# A Nanobody on the Loop Surface of an Fe-S Cluster Protector Protein

The surface covered here is mostly loop: a stretch near the target's N-terminus, a second near its C-terminus, and one helical asparagine between them. It offers exposed backbone, a few nonpolar side chains, an acid and a lysine. The target is the Fe-S cluster protector protein from Nitrospirales, possibly one domain of it. The binder is a nanobody, numbered sequentially along the chain. Every structure and outcome below is computed, not measured, and whether any design really binds is unknown.

Target sequence: MAMELCSKCGKPGEPVEEPLYMGKIEPLIKANVCLPCWTEWTNMRVMVINELRLNLGDPSGREQLKQQMWTFLNLPKDE

Starting nanobody: QVQLQESGGGLVQPGGSLRLSCAASGTGASFHVAGWYRQAPGKERELVASITSGGETYYAESVEGRFTISRDNVKNTLYLQMNSLKPEDTAMYYCRDKFYNSWGQGTQVTVSS

Modelled complex:
Amino acid sequence: MAMELCSKCGKPGEPVEEPLYMGKIEPLIKANVCLPCWTEWTNMRVMVINELRLNLGDPSGREQLKQQMWTFLNLPKDE
Amino acid sequence: QVQLQESGGGLVQPGGSLRLSCAASGTGASFHVAGWYRQAPGKERELVASITSGGETYYAESVEGRFTISRDNVKNTLYLQMNSLKPEDTAMYYCRDKFYNSWGQGTQVTVSS
Repeated sequence: MAMELCSKCGKPGEPVEEPLYMGKIEPLIKANVCLPCWTEWTNMRVMVINELRLNLGDPSGREQLKQQMWTFLNLPKDE
Repeated sequence: QVQLQESGGGLVQPGGSLRLSCAASGTGASFHVAGWYRQAPGKERELVASITSGGETYYAESVEGRFTISRDNVKNTLYLQMNSLKPEDTAMYYCRDKFYNSWGQGTQVTVSS
């Protein structure tokens, strides 16, 4: 099932089909982010954690990482 | 709810130019991942061009180099500059944002000698 427009790059693209283990937000990611842009995020994620010294055992660290992901992937705010 | 209004279509000779506009109105209206689409009689609606809030653009191969998508965030308006028009560009043109689930009425572009 081809994606019409990726939220990050604005282009048609291949969807992410592999399990992401992201819980409730996984369907949103799969519906809106193409595979190349998701791959870019996974690489960026490693750098974000290291550069900001995020502690993912802490709720504030996990929330900060989610906010970085949301901004990077140009996902719509859930209001 | 968000309402979209396309305008700027018309009848033009081959080689001519038109500039389409799409005004977004309503509470919370804005373009996030916006596109222009077209549908010729008997054909499926197809993506023509898109632009993201960050300014990334995409064009269908059939229009690249001839069409330019742009946006005005102050006026909340999406544009499509169409140059070097061909009879094959004849269609109803629609704008839409990825995150709004409705279509406007469209604007007709007819390219005929």

In the starting model, CDR1 places His32 against target Asn74 and Val33 against target Leu5 and Ser7. In CDR2, Ser50 reaches Leu5 and the Gly10 backbone, Ser53 hydrogen-bonds to Asn74, and Tyr58 lies over Lys11 and Pro12. In CDR3, Lys98 engages Leu5 and Asn32, while Phe99 sits on Asn32 and Pro76. Framework residues Tyr37 and Leu47 add contacts with Glu4, Leu5 and Pro12.

Each candidate changes the template, meaning the best design so far.

## His32Leu/Thr52Leu

His32, in CDR1, hydrogen-bonds to both the side chain and the backbone of target Asn74 and lies against it. Thr52, in CDR2, only grazes target residues Ser7 to Gly10. Both become leucine.

If the binder undergoes His32Leu/Thr52Leu, its complex with the target is predicted to form far less readily. The template stays. The model settles on no reliable pose, so new contacts cannot be read. A likely factor is that leucine's side chain cannot hydrogen-bond to Asn74 as histidine does.

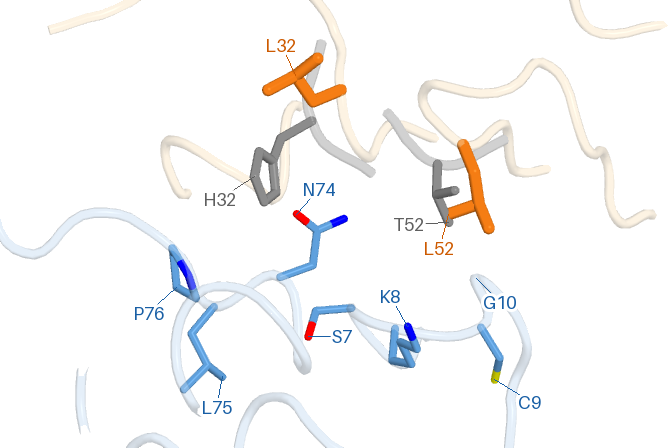
Close-up of His32Leu and Thr52Leu near target residues Ser7 to Gly10 and Asn74 to Pro76, with the old side chains gray, the new ones orange and the target blue. Throughout, dashed lines are the polar contacts of just the one model drawn; the description keeps to bonds found in a majority of the models.

## Ser53Thr/Phe99Met

Ser53, in CDR2, hydrogen-bonds to target Asn74. Phe99, in CDR3, rests on target Asn32 and Pro76. Threonine keeps the hydroxyl and adds a methyl group; methionine is nonpolar but has no ring.

Model output for Ser53Thr/Phe99Met: impaired predicted binding to the target. The template is unchanged, and the interface is not placed with confidence. Losing the flat aromatic face beside Pro76 may contribute, though the two replacements are not separated.

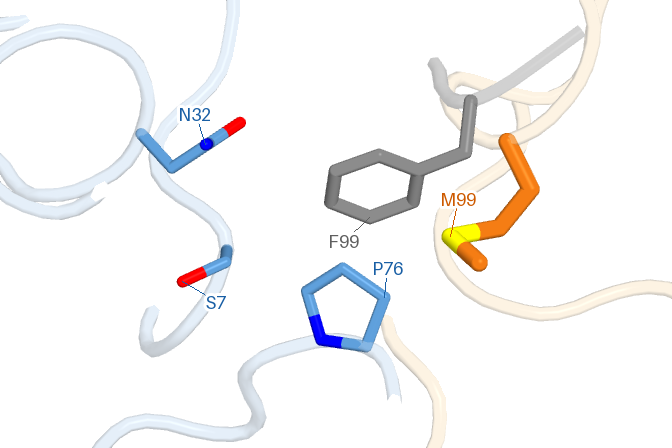
Close-up of Phe99Met, laid onto the template's pose, near target residues Ser7, Asn32 and Pro76.

## Glu56Met/Lys98Leu

Glu56, in CDR2, has only slight contact with target Cys9. Lys98, in CDR3, does much more: it hydrogen-bonds to the Leu5 backbone and to Asn32, and lies against both residues.

If Glu56Met/Lys98Leu is made, the binder is predicted to bind the target far worse. The starting design remains the template. No dependable arrangement emerges for either new side chain. Leucine can fill space but cannot supply lysine's hydrogen bonds, a plausible part of the loss.

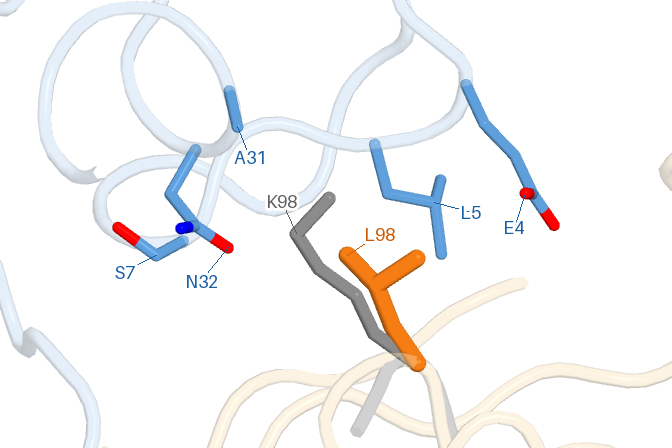
Close-up of Lys98Leu near target residues Glu4, Leu5, Ser7, Ala31 and Asn32.

## Tyr58Asp/Lys98Leu

Lys98Leu returns with a different partner. Tyr58, in CDR2, covers target Lys11 and Pro12, and aspartate swaps its broad ring for a small acid. Lys98 again starts with its contacts to Leu5 and Asn32.

Relative to the template, Tyr58Asp/Lys98Leu seems to strongly disfavor complex formation in the model. Nothing is carried forward, and the pose is too uncertain to list contacts. An acid near Lys11 might look attractive on charge alone, but it offers no aromatic surface for Pro12, which may matter more.

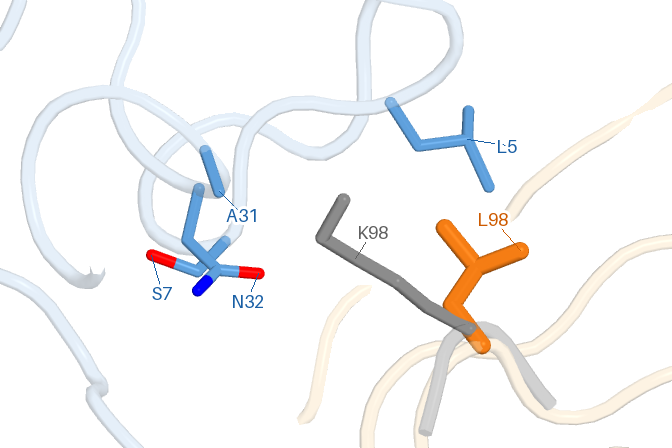
Close-up of Lys98Leu, laid onto the template's pose, near target residues Leu5, Ser7, Ala31 and Asn32.

## Glu56Ser/Thr57Arg/Phe99Tyr

Three residues change. Glu56 and Thr57, in CDR2, barely reach target Cys9 and Lys11 respectively. Phe99 lies on Asn32 and Pro76, and tyrosine keeps its ring while adding a hydroxyl.

Relative to the template, Glu56Ser/Thr57Arg/Phe99Tyr makes the predicted interaction with the target far stronger. All three replacements are carried forward. Tyr99 keeps the packing on Asn32 and Pro76 and gains a hydrogen bond to Asn32. Ser56 hydrogen-bonds to the Lys8 backbone and lies against Cys9, while Arg57 has no steady target contact. Lys98 gains a hydrogen bond to the Ala31 backbone but loses its packing on Leu5; His32 and Tyr37 also lose some contacts. The added polar contacts plausibly help, but the gain belongs to the set.

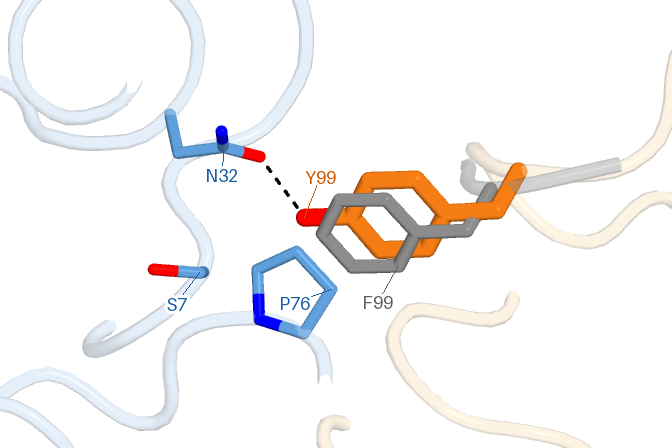
Close-up of Phe99Tyr near target residues Ser7, Asn32 and Pro76.

## Ser50Asp/Gly54His/Tyr99Val

In the new template, Ser50 hydrogen-bonds to the Gly10 backbone and Gly54 lightly brushes Asn74, both from CDR2. Tyr99 holds Asn32 and Pro76. The replacements put an acid at 50, a larger ring at 54 and a small aliphatic side chain at 99.

Following Ser50Asp/Gly54His/Tyr99Val, predicted binding to the target is sharply reduced. The template stands, and the model offers no trustworthy new contacts. Valine lacks both the ring and the hydroxyl of Tyr99, which may account for some of the drop.

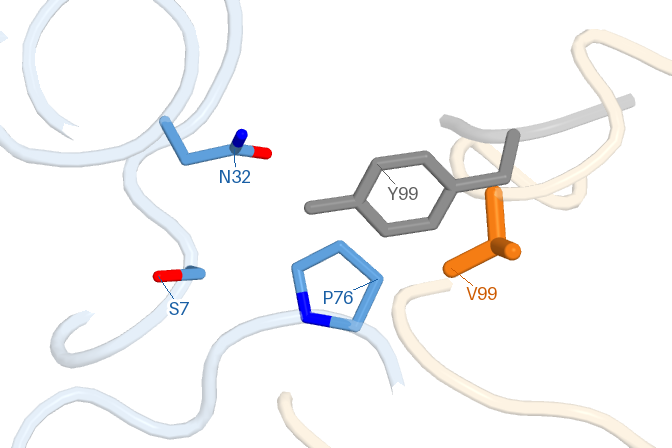
Close-up of Tyr99Val, laid onto the template's pose, near target residues Ser7, Asn32 and Pro76.

## Tyr58Arg/Tyr99Trp

Tyr58 covers Lys11 and Pro12; Tyr99 packs on Asn32 and Pro76 and hydrogen-bonds to Asn32. Arginine brings positive charge to the first site, and tryptophan a larger aromatic to the second.

If the binder undergoes Tyr58Arg/Tyr99Trp, its complex with the target is expected to form far less readily. The template is kept, with no clear pose for the candidate. Arginine beside target Lys11 sets like charges near each other, a reasonable suspect, but tryptophan's bulk could also contribute.

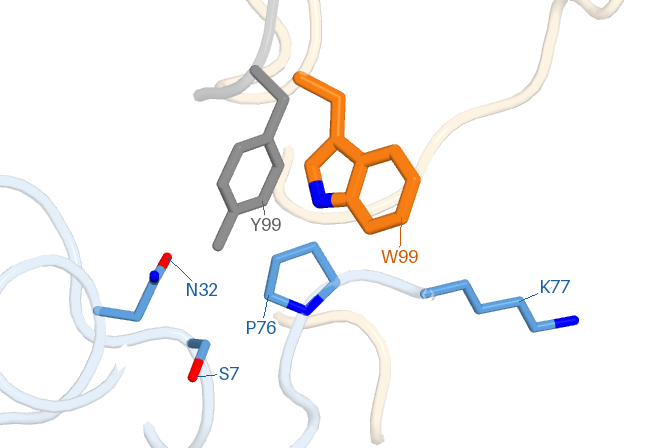
Close-up of Tyr99Trp, laid onto the template's pose, near target residues Ser7, Asn32, Pro76 and Lys77.

## Ser30Leu/Lys98Tyr

Ser30, in CDR1, has no steady target contact. Lys98 hydrogen-bonds to the backbones of Leu5 and Ala31 and packs on Asn32. Tyrosine there trades a flexible charged chain for an aromatic one with a hydroxyl.

Model output for Ser30Leu/Lys98Tyr: severely impaired predicted binding to the target. Neither replacement is kept. With no confident interface, the contacts do not say which change is responsible; exposing a greasy leucine at 30 may be unhelpful.

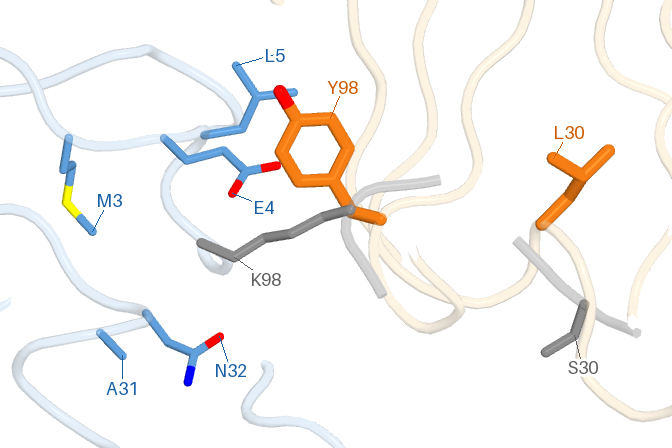
Close-up of Ser30Leu and Lys98Tyr, laid onto the template's pose, near target residues Met3, Glu4, Leu5, Ala31 and Asn32.

## Arg96Asn/Lys98Tyr/Tyr99His

All three positions are in CDR3. Arg96 forms a salt bridge with target Glu4, Lys98 binds the Leu5 and Ala31 backbones and packs on Asn32, and Tyr99 engages Asn32 and Pro76.

If Arg96Asn/Lys98Tyr/Tyr99His is made, the binder is predicted to bind the target far worse. The template remains in place, and the new side chains have no reliable positions. Asparagine is neutral, so the salt bridge to Glu4 cannot survive; that probably costs something, whatever the other two changes do.

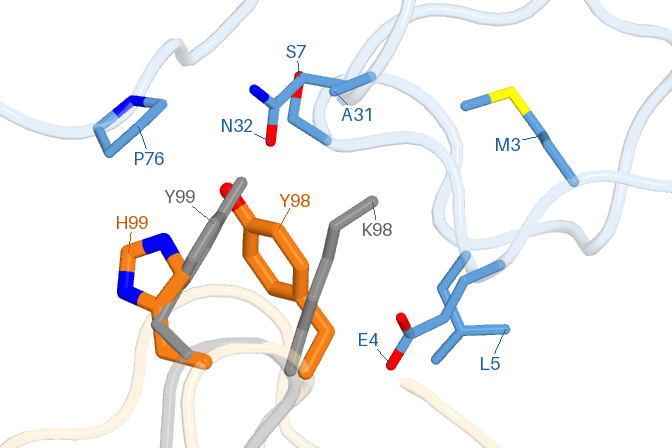
Close-up of Lys98Tyr and Tyr99His, laid onto the template's pose, near target residues including Glu4, Leu5, Asn32 and Pro76.

## Val33Ile/Ser50His/Lys98Arg

Val33 packs on Leu5 and Ser7, Ser50 hydrogen-bonds to the Gly10 backbone, and Lys98 contacts Leu5, Ala31 and Asn32. Isoleucine is slightly larger than valine, histidine much larger than serine, and arginine preserves lysine's positive charge.

Relative to the template, Val33Ile/Ser50His/Lys98Arg seems to strongly disfavor predicted complex formation. The template carries on, again without a usable candidate pose. Charge at 98 is retained, so its loss is not the explanation; crowding from the bulkier side chains is one possibility.

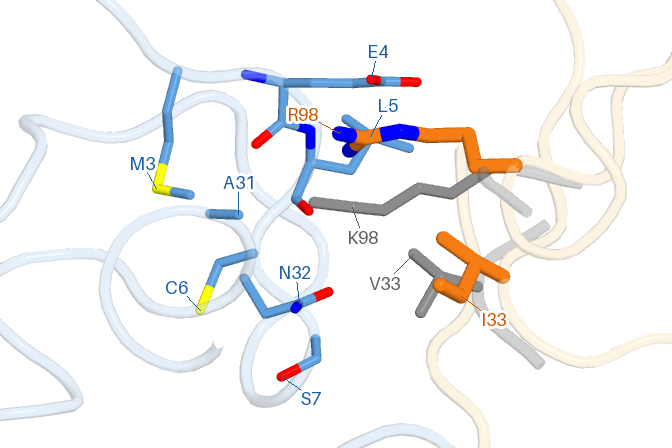
Close-up of Val33Ile and Lys98Arg, laid onto the template's pose, near target residues including Glu4, Leu5, Ser7 and Asn32.

## Ser53Tyr/Gly54Asp

These CDR2 neighbors face target Asn74: Ser53 hydrogen-bonds to it and Gly54 only brushes it. The candidate introduces a large ring and an acid.

Relative to the template, Ser53Tyr/Gly54Asp makes the predicted interaction with the target far weaker. Both replacements are dropped, and their contacts remain unresolved. Two small residues become larger together, so crowding near Asn74 is a fair inference.

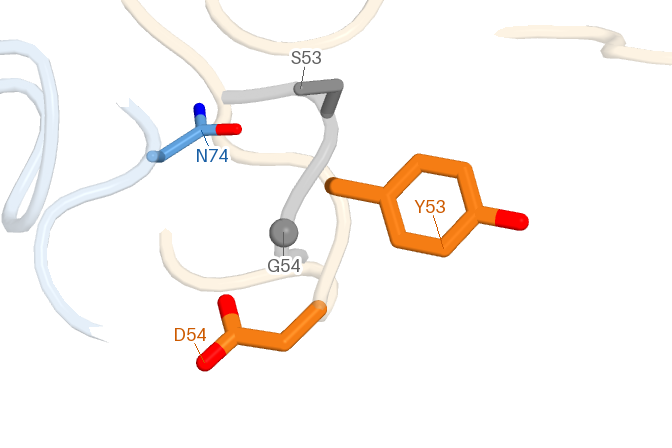
Close-up of Ser53Tyr and Gly54Asp near target residue Asn74.

## Lys98Tyr/Tyr100Gln

Lys98Tyr appears once more, now with a change at Tyr100, a CDR3 residue without steady target contact. Lys98 still holds the Leu5 and Ala31 backbones and packs on Asn32.

Following Lys98Tyr/Tyr100Gln, predicted binding to the target is enhanced. Both replacements join the template. Tyr98 hydrogen-bonds to the Glu4 and Leu5 backbones and packs on both residues; Gln100 still has no steady contact. His32 gains packing on Pro76, while Val33 loses Ser7 and Leu47 loses Leu5. Tyrosine's mix of ring and hydroxyl suits this strip, but Lys98Tyr fared badly in two other combinations, so its benefit appears to depend on context.

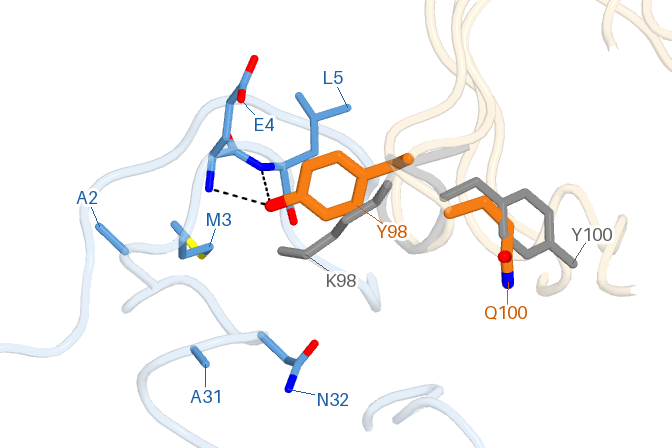
Close-up of Lys98Tyr and Tyr100Gln near target residues Ala2, Met3, Glu4, Leu5, Ala31 and Asn32.

## Gly54Tyr/Tyr98Gly

Gly54 lightly touches Asn74. Tyr98 hydrogen-bonds to the Glu4 and Leu5 backbones and packs on both. The candidate adds a ring at 54 and removes one at 98.

If the binder undergoes Gly54Tyr/Tyr98Gly, its complex with the target is predicted to form far less readily. The template is retained. Tyr54 does find contacts, hydrogen-bonding to the Thr71 backbone and packing on Asn74, but Gly98 merely skims Leu5. Tyr37 loses its hydrogen bond to Glu4, and Ser56 its contacts with Lys8 and Cys9. Glycine has no side chain to replace Tyr98's contacts, and the new ones at 54 apparently do not compensate.

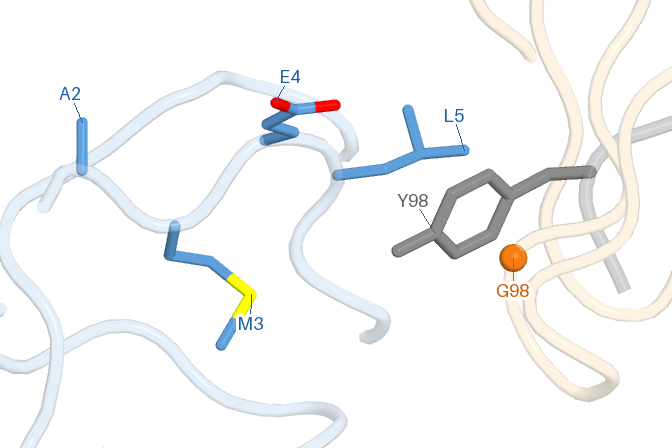
Close-up of Tyr98Gly near target residues Ala2, Met3, Glu4 and Leu5.

## Ser53Arg/Tyr58Lys/Tyr98Phe

Ser53 hydrogen-bonds to Asn74, Tyr58 covers Lys11 and Pro12, and Tyr98 engages Glu4 and Leu5. Two positive charges enter CDR2, while phenylalanine keeps the ring at 98 without its hydroxyl.

Model output for Ser53Arg/Tyr58Lys/Tyr98Phe: severely impaired predicted binding to the target. None is adopted, and no firm pose is available. Phenylalanine cannot make Tyr98's side-chain hydrogen bonds, a likely contributor alongside the unfamiliar charges.

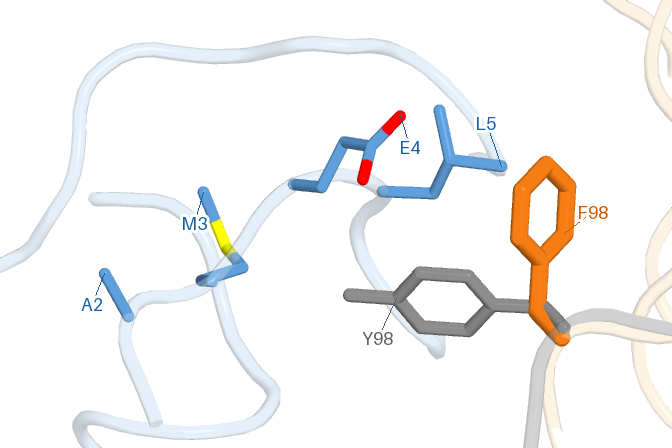
Close-up of Tyr98Phe, laid onto the template's pose, near target residues Ala2, Met3, Glu4 and Leu5.

## Arg96His/Tyr98Leu

Arg96 pairs with Glu4 through a salt bridge, next to Tyr98 on Glu4 and Leu5. Histidine is a weaker base than arginine, and leucine is nonpolar without a ring.

If Arg96His/Tyr98Leu is made, the binder is expected to bind the target far worse. The template holds, and the model does not resolve the altered interface. Histidine is often neutral, so a weakened pairing with Glu4 is a plausible cause, but leucine's lack of hydrogen bonding confounds it.

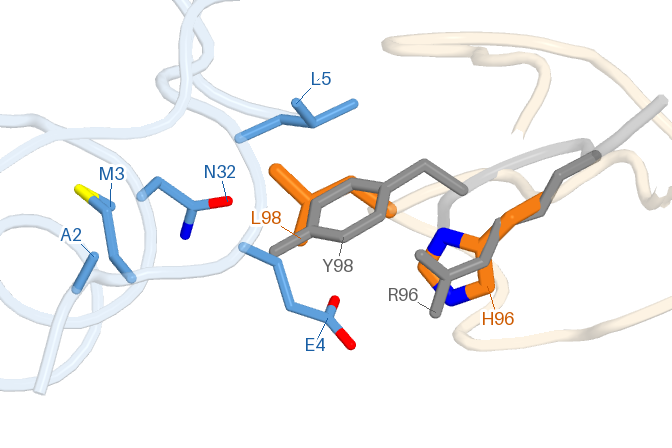
Close-up of Arg96His and Tyr98Leu near target residues Ala2, Met3, Glu4, Leu5 and Asn32.

## Ser56Asp/Arg96Tyr/Tyr99Leu

Ser56 hydrogen-bonds to the Lys8 backbone and packs on Cys9. Arg96 pairs with Glu4, and Tyr99 holds Asn32 and Pro76. Here an acid, a neutral ring and an aliphatic side chain replace them.

Relative to the template, Ser56Asp/Arg96Tyr/Tyr99Leu seems to strongly disfavor complex formation in the model. The template is unchanged, with no dependable new contacts. Removing the positive charge opposite Glu4 probably hurts, but three changes at once prevent a clean assignment.

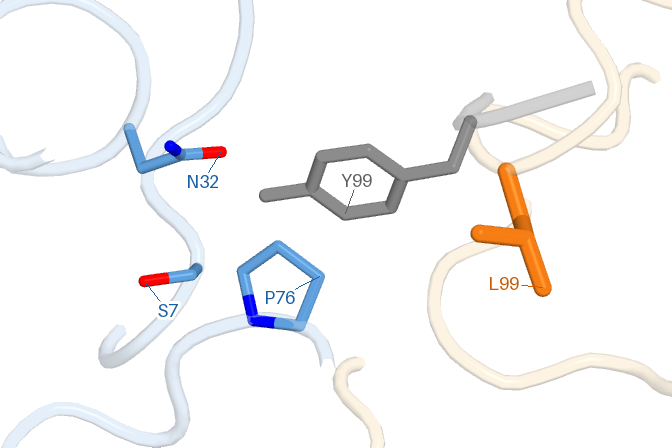
Close-up of Tyr99Leu, laid onto the template's pose, near target residues Ser7, Asn32 and Pro76.

## The final design

The overall best is the template carrying Glu56Ser/Thr57Arg/Phe99Tyr and Lys98Tyr/Tyr100Gln. It is predicted to bind far better than the starting nanobody, with moderate confidence in its modelled interface.

Final nanobody: QVQLQESGGGLVQPGGSLRLSCAASGTGASFHVAGWYRQAPGKERELVASITSGGSRYYAESVEGRFTISRDNVKNTLYLQMNSLKPEDTAMYYCRDYYQNSWGQGTQVTVSS

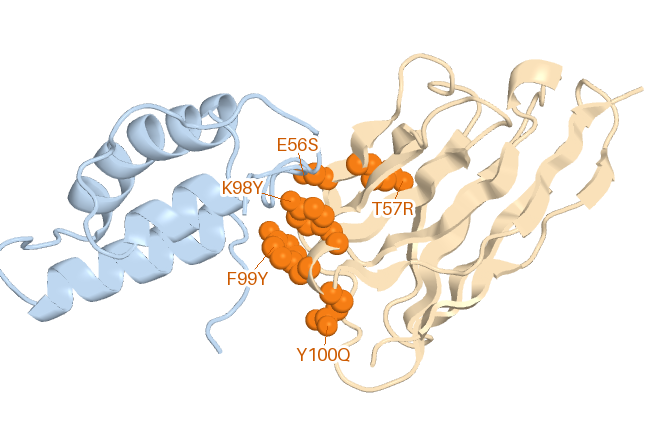
The whole final complex, with the target pale blue, the binder pale orange and the side chains that differ from the start shown as orange spheres.

## What this target wants from a binder

The predictions favor a CDR3 that combines charge and aromatic rings with hydrogen-bonding groups. Arginine at 96 suits target Glu4; all three neutral or weakly basic substitutes appear in losing sets. Tyrosine at 98 can serve the Glu4 and Leu5 backbones, but only one of its three introductions succeeds, so its surroundings matter. Tyrosine at 99 combines packing on Pro76 with a hydrogen bond to Asn32, and no substitute tried there keeps pace.

In CDR2, they favor small residues at 50, 53 and 54 near Gly10 and Asn74, serine at 56 by Lys8 and Cys9, and tyrosine at 58 over Lys11 and Pro12. In CDR1, histidine at 32 is worth keeping for Asn74.

What to avoid, on this evidence, is added positive charge beside Lys11, bulk facing Asn74, and purely aliphatic side chains where the binder needs hydrogen bonds. Because every candidate changes at least two residues, these are preferences of whole combinations, not proven effects of single positions.